Engineer: How does an antibody grip a surface where hydrophobic side chains lie among many acidic ones? It has to cover the greasy parts without stranding a carboxylate away from water. That is the problem on the UPF0473 protein BPUM_2377 from Bacillus pumilus.

The target sequence is: MEHGEKQITIVDDNGNEQLCEVLFTFESDHFNKSYVLYYPISEQDNEEIEIHASSFTPNENGEDGELEPIETDEEWDMIEETLNTFLDQEEEDEE

The starting antibody Fv is: VH: EVTLKESGPALVKPTQTLTLTCTFSGFSLDSVLVHLGWIRQPPGKALEWLANIASEDRKFYNPSLKNRLTISKDTSKNQVVLTMTNMDPVDTATYYCARNKRRRIDVWGQGTMVTVSS VL: DIQMTQSPSSLSASVGDRVTITCLASEDINKYLAWYQQKPGKAPKLLIYAASKLGSGVPSRFSGSGSGTDYTLTISSLQPEDFATYYCQQSYRKELTFGGGTKVEIK

Folding the sequences together gives this model.
Amino acid sequence: MEHGEKQITIVDDNGNEQLCEVLFTFESDHFNKSYVLYYPISEQDNEEIEIHASSFTPNENGEDGELEPIETDEEWDMIEETLNTFLDQEEEDEE
Amino acid sequence: EVTLKESGPALVKPTQTLTLTCTFSGFSLDSVLVHLGWIRQPPGKALEWLANIASEDRKFYNPSLKNRLTISKDTSKNQVVLTMTNMDPVDTATYYCARNKRRRIDVWGQGTMVTVSS
Amino acid sequence: DIQMTQSPSSLSASVGDRVTITCLASEDINKYLAWYQQKPGKAPKLLIYAASKLGSGVPSRFSGSGSGTDYTLTISSLQPEDFATYYCQQSYRKELTFGGGTKVEIK
């Protein structure tokens, strides 16, 4: 998994841009996709932050492709479990 | 501060449909690990989970009650709504709005008592 | 559905007693178990999550243990404010289920 200070720009349905920080990415051989967990930078100081997830597939140049919505309940189950594990590890490291 | 507040009728007649609203603040239902839903408790009896709603309109229902329940959200009002059809006196209970986050219920509303009686 | 069997259904105890409540799951729930305290007329309050981790602001006299299907809540020295009903709850599946509750009463 990747954990860093990478930022991405999310474009909403109205064309508005929102700068987000990537929490981490991971790959799934089972679904043959990559996934990104991110949150809006505007929320970084909030007591409760809104974590989002999207999928992507690298294009033929090795660059990340467009972000796509999560399509299946099975993907959501995997994403939730992966995020829970990430957060549990973060809490243990802070102790 | 995270808050949950239930609203709805205190009295419902048998066969009617119950509609309960949970108004929440301090968090978003669009966050991946947040489920918001309903738990009920008949007087003197155990807790029973009814339904949850999560991001991307994902919905989960108690299998024994699934045919009677519908959960929905209105993000413009920060509300989650439960409807339960064909109410019966055995459905008399306190109904709680509850937030399940990271596999535990960390926030409960105060509850609203619903009596089902002729 | 995962059935949660709690025992005893009630118990009487004195201040200072060590109290143990058990919860049995009908299948392995991999420590995805929480405990709640409920006082009369109030909403439940989270005590323990992930079988053994203390919820926020919960006194250290409360502890949880167990794995697989067998789980235990322990109150090491019962206080007057601990007379309440206790519920276990599994979150292994999306369809949540609770135990039947254990009422702890003053002896």

Analyst: H: marks the binder's heavy chain and L: its light chain, while target residues have no prefix. Numbering runs sequentially along each chain. All structures and changes in binding here are computed, and none is measured.

At the start, CDR-H1 lies against target E50 and I51 and reaches a helix bearing W76, E80 and L83. Basic binder residues pair with the surrounding acids.

Engineer: If L:Y32E, in CDR-L1, is adopted, is it worth keeping for binding?

Analyst: Yes, predicted binding improves, and this variant becomes the incumbent, the design that the next mutation is made on and compared with. The tyrosine hydrogen-bonds to E81, whereas the glutamate has no lasting contact with the target. Losing a bond and adding negative charge near an acidic surface would ordinarily look unfavorable, so the contacts don't explain the gain.

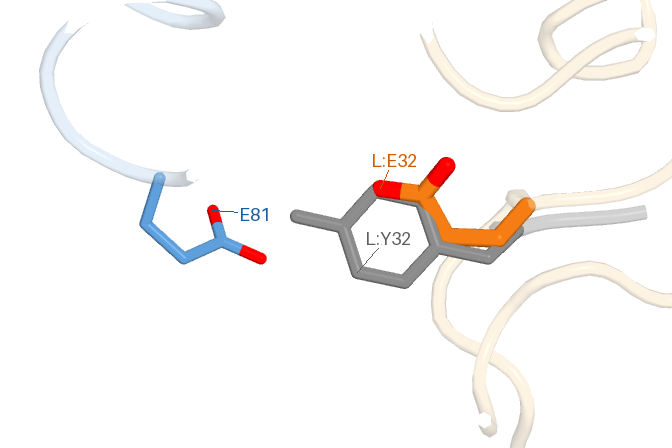
L:Y32E is shown near E81, with the old side chain gray, the new one orange and the target residue blue. In every panel, a dashed line is a polar contact in that particular model; the text goes by what most predictions agree on, which may be fewer bonds.

Engineer: Would H:D30Y, in CDR-H1, help or hurt the interaction?

Analyst: Neither, really, in the prediction, so the incumbent stays. The aspartate sits close to E50, negative against negative, and the tyrosine replaces that with packing on E50. Relieving the repulsion sounds useful, but it may cost little to begin with.

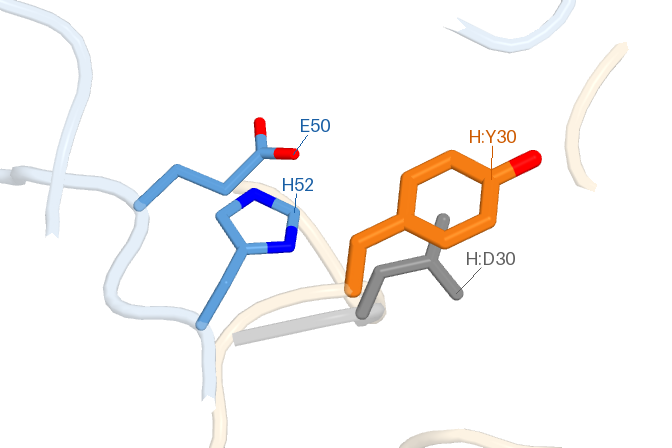
H:D30Y is shown with target E50 and H52.

Engineer: I only have budget for variants that improve binding. Does L:K94A, in CDR-L3, qualify?

Analyst: It doesn't; computed binding is flat. Alanine gives up the lysine's salt bridges to D77 and E80. Elsewhere, N84 gains a hydrogen bond from H:R102 and loses its contact with H:L33. The bridges may be worth little overall, as often happens when water competes for the charges.

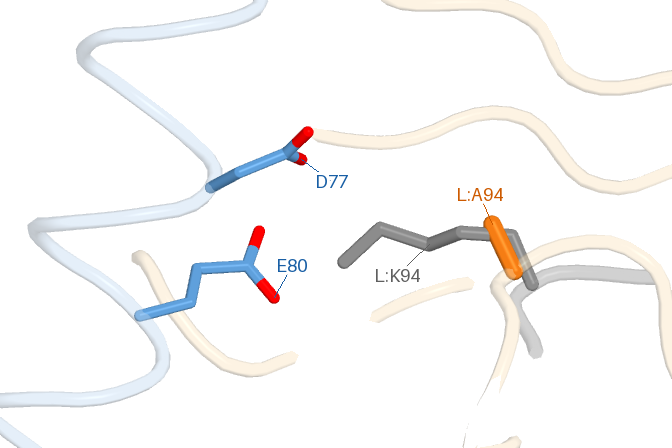
L:K94A is shown with target D77 and E80.

Engineer: Is H:L33Y, in CDR-H1, worth keeping?

Analyst: Not especially; modelled binding barely changes. Leucine rests against E80, L83 and N84 on the helix. Tyrosine keeps L83, reaches I51 and L87, and hydrogen-bonds to the I49 backbone, while H:V32 picks up A53 and H:R102 settles against N84. The two arrangements seem to be of similar value, and leucine stays.

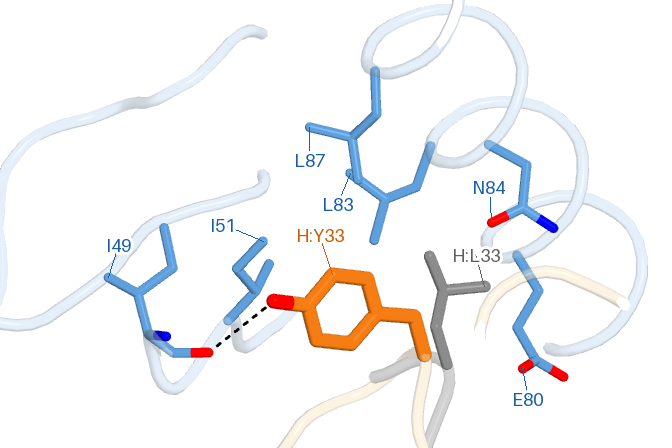
H:L33Y is shown among target I49, I51, E80, L83, N84 and L87.

Engineer: Does L:E95P, in CDR-L3, help or hurt?

Analyst: It is predicted to do neither and isn't carried forward. Neither residue holds a contact with the target. Proline restricts the backbone, which may account for the shifts elsewhere: H:L33 trades E80 and N84 for I51 and L87, and L:K94 loses its bridge to D77.

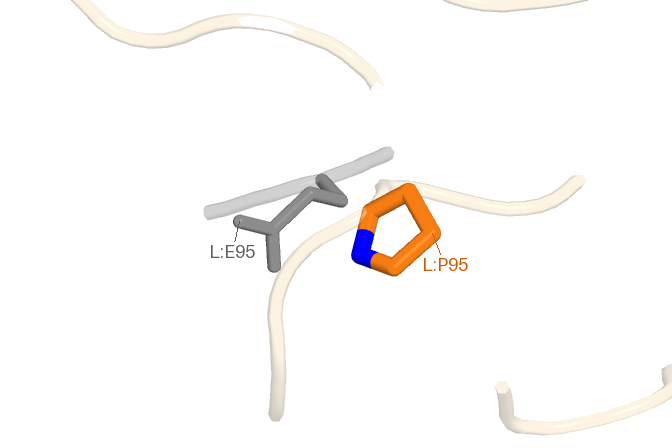
L:E95P is shown with no target residue near enough to draw.

Engineer: Does H:L33W earn a place in the budget?

Analyst: It doesn't; predicted binding falls sharply. Tryptophan lies against I51, L83 and L87, in place of leucine's E80, L83 and N84. H:V32 gains A53 and E80, L:K53 pairs with D88, and L:K94 lets go of D77.

Tyrosine touches the same hydrophobic residues without penalty, so those partners alone can't explain the drop. My inference is that the larger indole fits poorly here, and it also lacks tyrosine's bond to the I49 backbone.

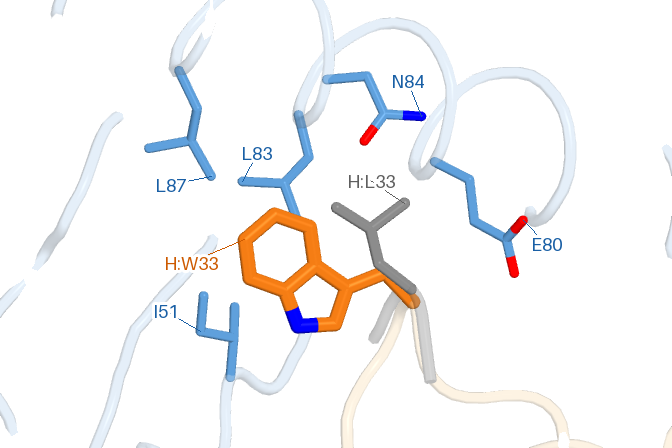
H:L33W is shown among target I51, E80, L83, N84 and L87.

Engineer: If we adopt H:K101Y, in CDR-H3, is it worth keeping?

Analyst: Yes, computed binding improves slightly, making this the incumbent. The lysine forms a salt bridge with E48, which the tyrosine only grazes. Framework residue H:V2 also loses contact with E48, and H:D106 comes near it with a like charge. None of that explains a gain, though H:R99 also pairs with E48 and may make the lysine dispensable.

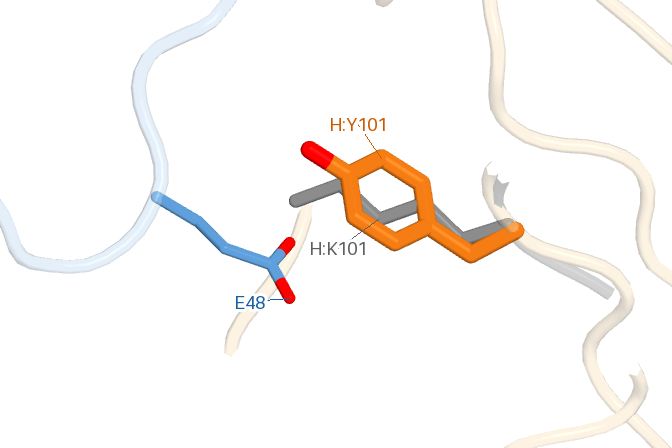
H:K101Y is shown beside target E48.

Engineer: Would H:S31N, in CDR-H1, help or hurt?

Analyst: It helps in the prediction, and joins L:Y32E+H:K101Y in the incumbent. Serine lies against E50 and hydrogen-bonds to the I51 backbone. Asparagine keeps both contacts and adds a bond to the I49 backbone. Meanwhile H:L33 leaves E80 and N84 for L87, and H:Y101 settles onto E48.

The longer side chain ends in an amide that can both donate and accept hydrogen bonds, which plausibly suits this exposed stretch of target backbone.

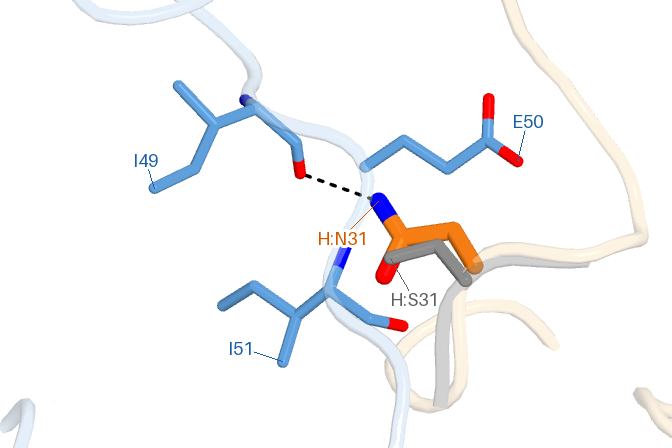
H:S31N is shown along target I49, E50 and I51.

Engineer: Does H:R58Q, in CDR-H2, qualify as an improvement?

Analyst: It doesn't; modelled binding goes down. Arginine both lies against W76 and forms a salt bridge with E80. Glutamine keeps the W76 contact but loses the bridge. With no other contacts changing, the missing charge pair is the likely cause.

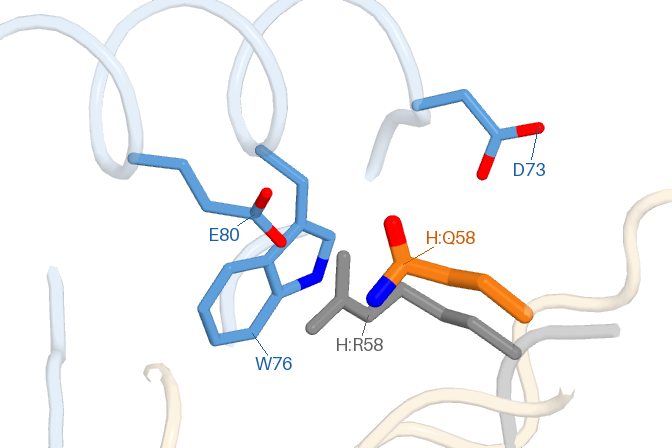
H:R58Q is shown with target D73, W76 and E80.

Engineer: And is H:R58L worth adopting at the same position?

Analyst: No, predicted binding declines, so arginine stays. Leucine touches D73 instead of W76 and E80. Among other shifts, H:V32 loses I51, H:R102 loses its bridge to D88, and L:E32 approaches that same acid. Those complicate the reading, but both replacements lose the E80 bridge and both fare worse, which suggests that it matters.

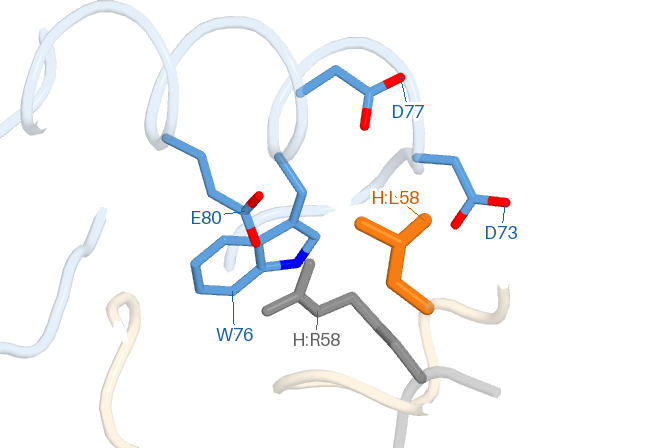
H:R58L is shown with target D73, W76, D77 and E80.

Engineer: Would L:K94H help or hurt the interaction?

Analyst: Neither, really, as computed, and the incumbent holds. By this round the lysine bridges only to D77, and histidine substitutes a hydrogen bond to the same residue. L:K53 also gains salt bridges with D88 and E92, yet those bring no evident net benefit.

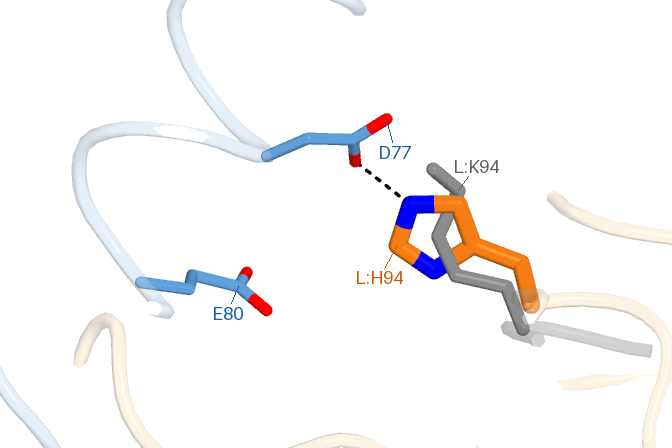
L:K94H is shown near target D77 and E80.

Engineer: If I pay only for better binding, does L:K94I make the cut?

Analyst: It doesn't; expected binding is level. Isoleucine drops the D77 bridge and finds no stable partner. Lysine stays, but since alanine, histidine and isoleucine all do about as well, this position seems to contribute little.

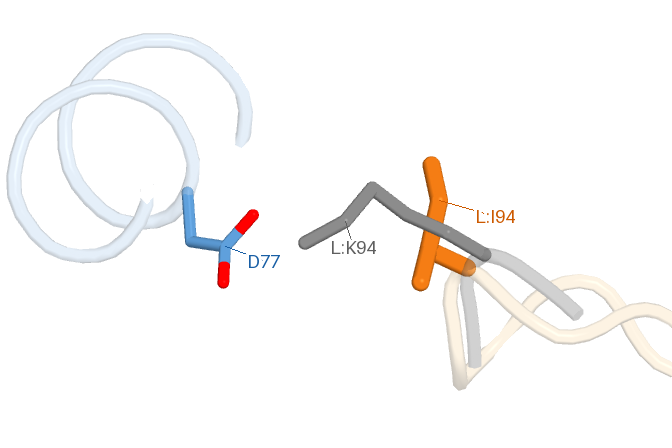
L:K94I is shown near target D77.

Engineer: Would H:H35R, in CDR-H1, be worth keeping?

Analyst: Not especially; predicted binding hardly moves, and histidine remains. Its hydrogen bond to E80 becomes a salt bridge with arginine. H:L33 gains I51, and H:R102 bonds to N84 as H:R103 loses touch with it. Because H:R58 already pairs with E80, another positive charge there may add little.

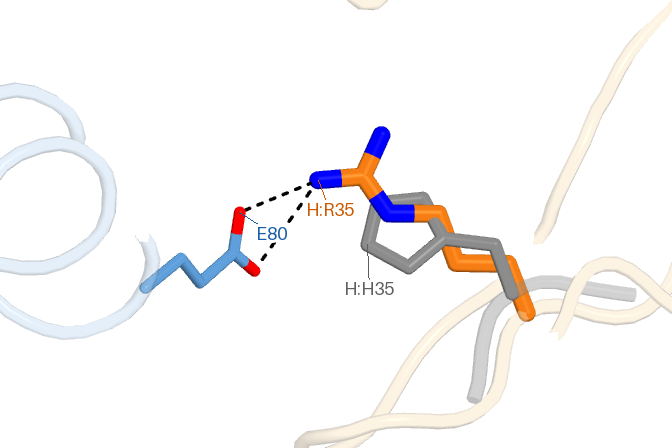
H:H35R is shown beside target E80.

Engineer: Does H:D30K help or hurt?

Analyst: Neither, by the prediction, so it isn't kept. Lysine removes the like charge near E50 and rests against E50 and H52, though without a salt bridge. Elsewhere H:R103 loses N84 and L:K94 loses D77. As with tyrosine here, the result suggests that the aspartate is no great burden.

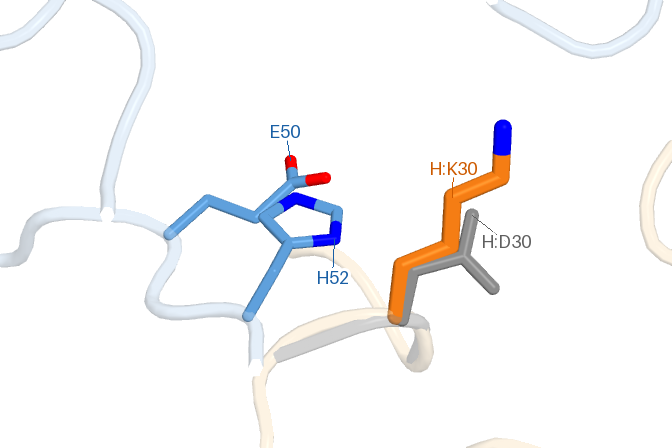
H:D30K is shown with target E50 and H52.

Engineer: Does H:R103Y, in CDR-H3, qualify for the budget?

Analyst: It doesn't; computed binding is flat, and the incumbent stands. Arginine, which pairs with E81 in the starting design, now lies against N84 and bridges to D88. Tyrosine touches both and hydrogen-bonds to D88. H:R102 also gains hydrogen bonds to N84, while H:E1 nears the like-charged E47. The neutral contacts may roughly replace the charged one.

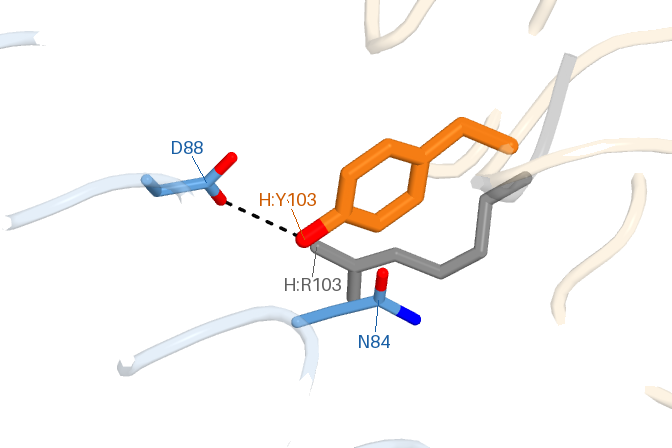
H:R103Y is shown with target N84 and D88.

Engineer: Which design comes out best overall?

Analyst: The one carrying L:Y32E+H:K101Y+H:S31N. Its predicted binding is far better than the start's, and its interface is modelled with confidence.

Its sequence is: VH: EVTLKESGPALVKPTQTLTLTCTFSGFSLDNVLVHLGWIRQPPGKALEWLANIASEDRKFYNPSLKNRLTISKDTSKNQVVLTMTNMDPVDTATYYCARNYRRRIDVWGQGTMVTVSS VL: DIQMTQSPSSLSASVGDRVTITCLASEDINKELAWYQQKPGKAPKLLIYAASKLGSGVPSRFSGSGSGTDYTLTISSLQPEDFATYYCQQSYRKELTFGGGTKVEIK

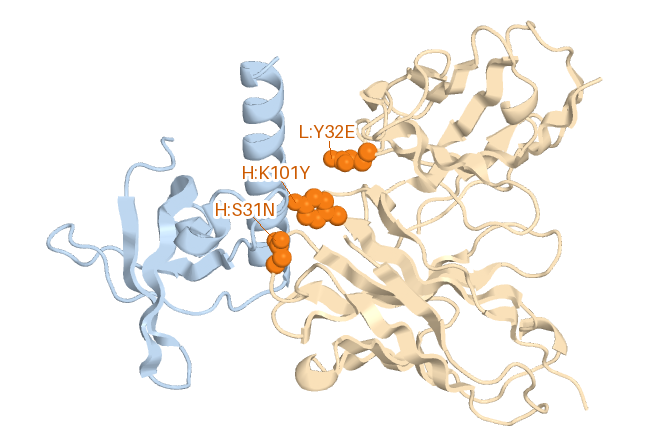
The whole final complex is shown with the target pale blue, the binder pale orange and the side chains that differ from the start as orange spheres.

Engineer: So what does this target want from a binder?

Analyst: The predictions favor a CDR-H1 that hydrogen-bonds to the target's backbone, through the side-chain amide of H:N31 to I49 and I51, and through the backbone of H:V32 to I51. Modest hydrophobic side chains do the covering, with H:V32 on I51, H52 and W76, and H:L33 on L83 and L87, where tyrosine is also tolerated.

They also favor H:R58, lying on W76 and paired with E80, while H:H35 bonds to the same acid. H:R99 pairs with E48 and H:R102 with D88 and E91, though no round tests either arginine. Glutamate is preferred to tyrosine at L:32, and tyrosine slightly to lysine at H:101, for reasons the contacts leave open.

The predictions argue against tryptophan at H:33 and against giving up the H:R58 salt bridge. They also give no support to adding positive charge simply because the target is acidic: it gains nothing at H:30 or H:35, and removing it costs little at L:94 or H:103.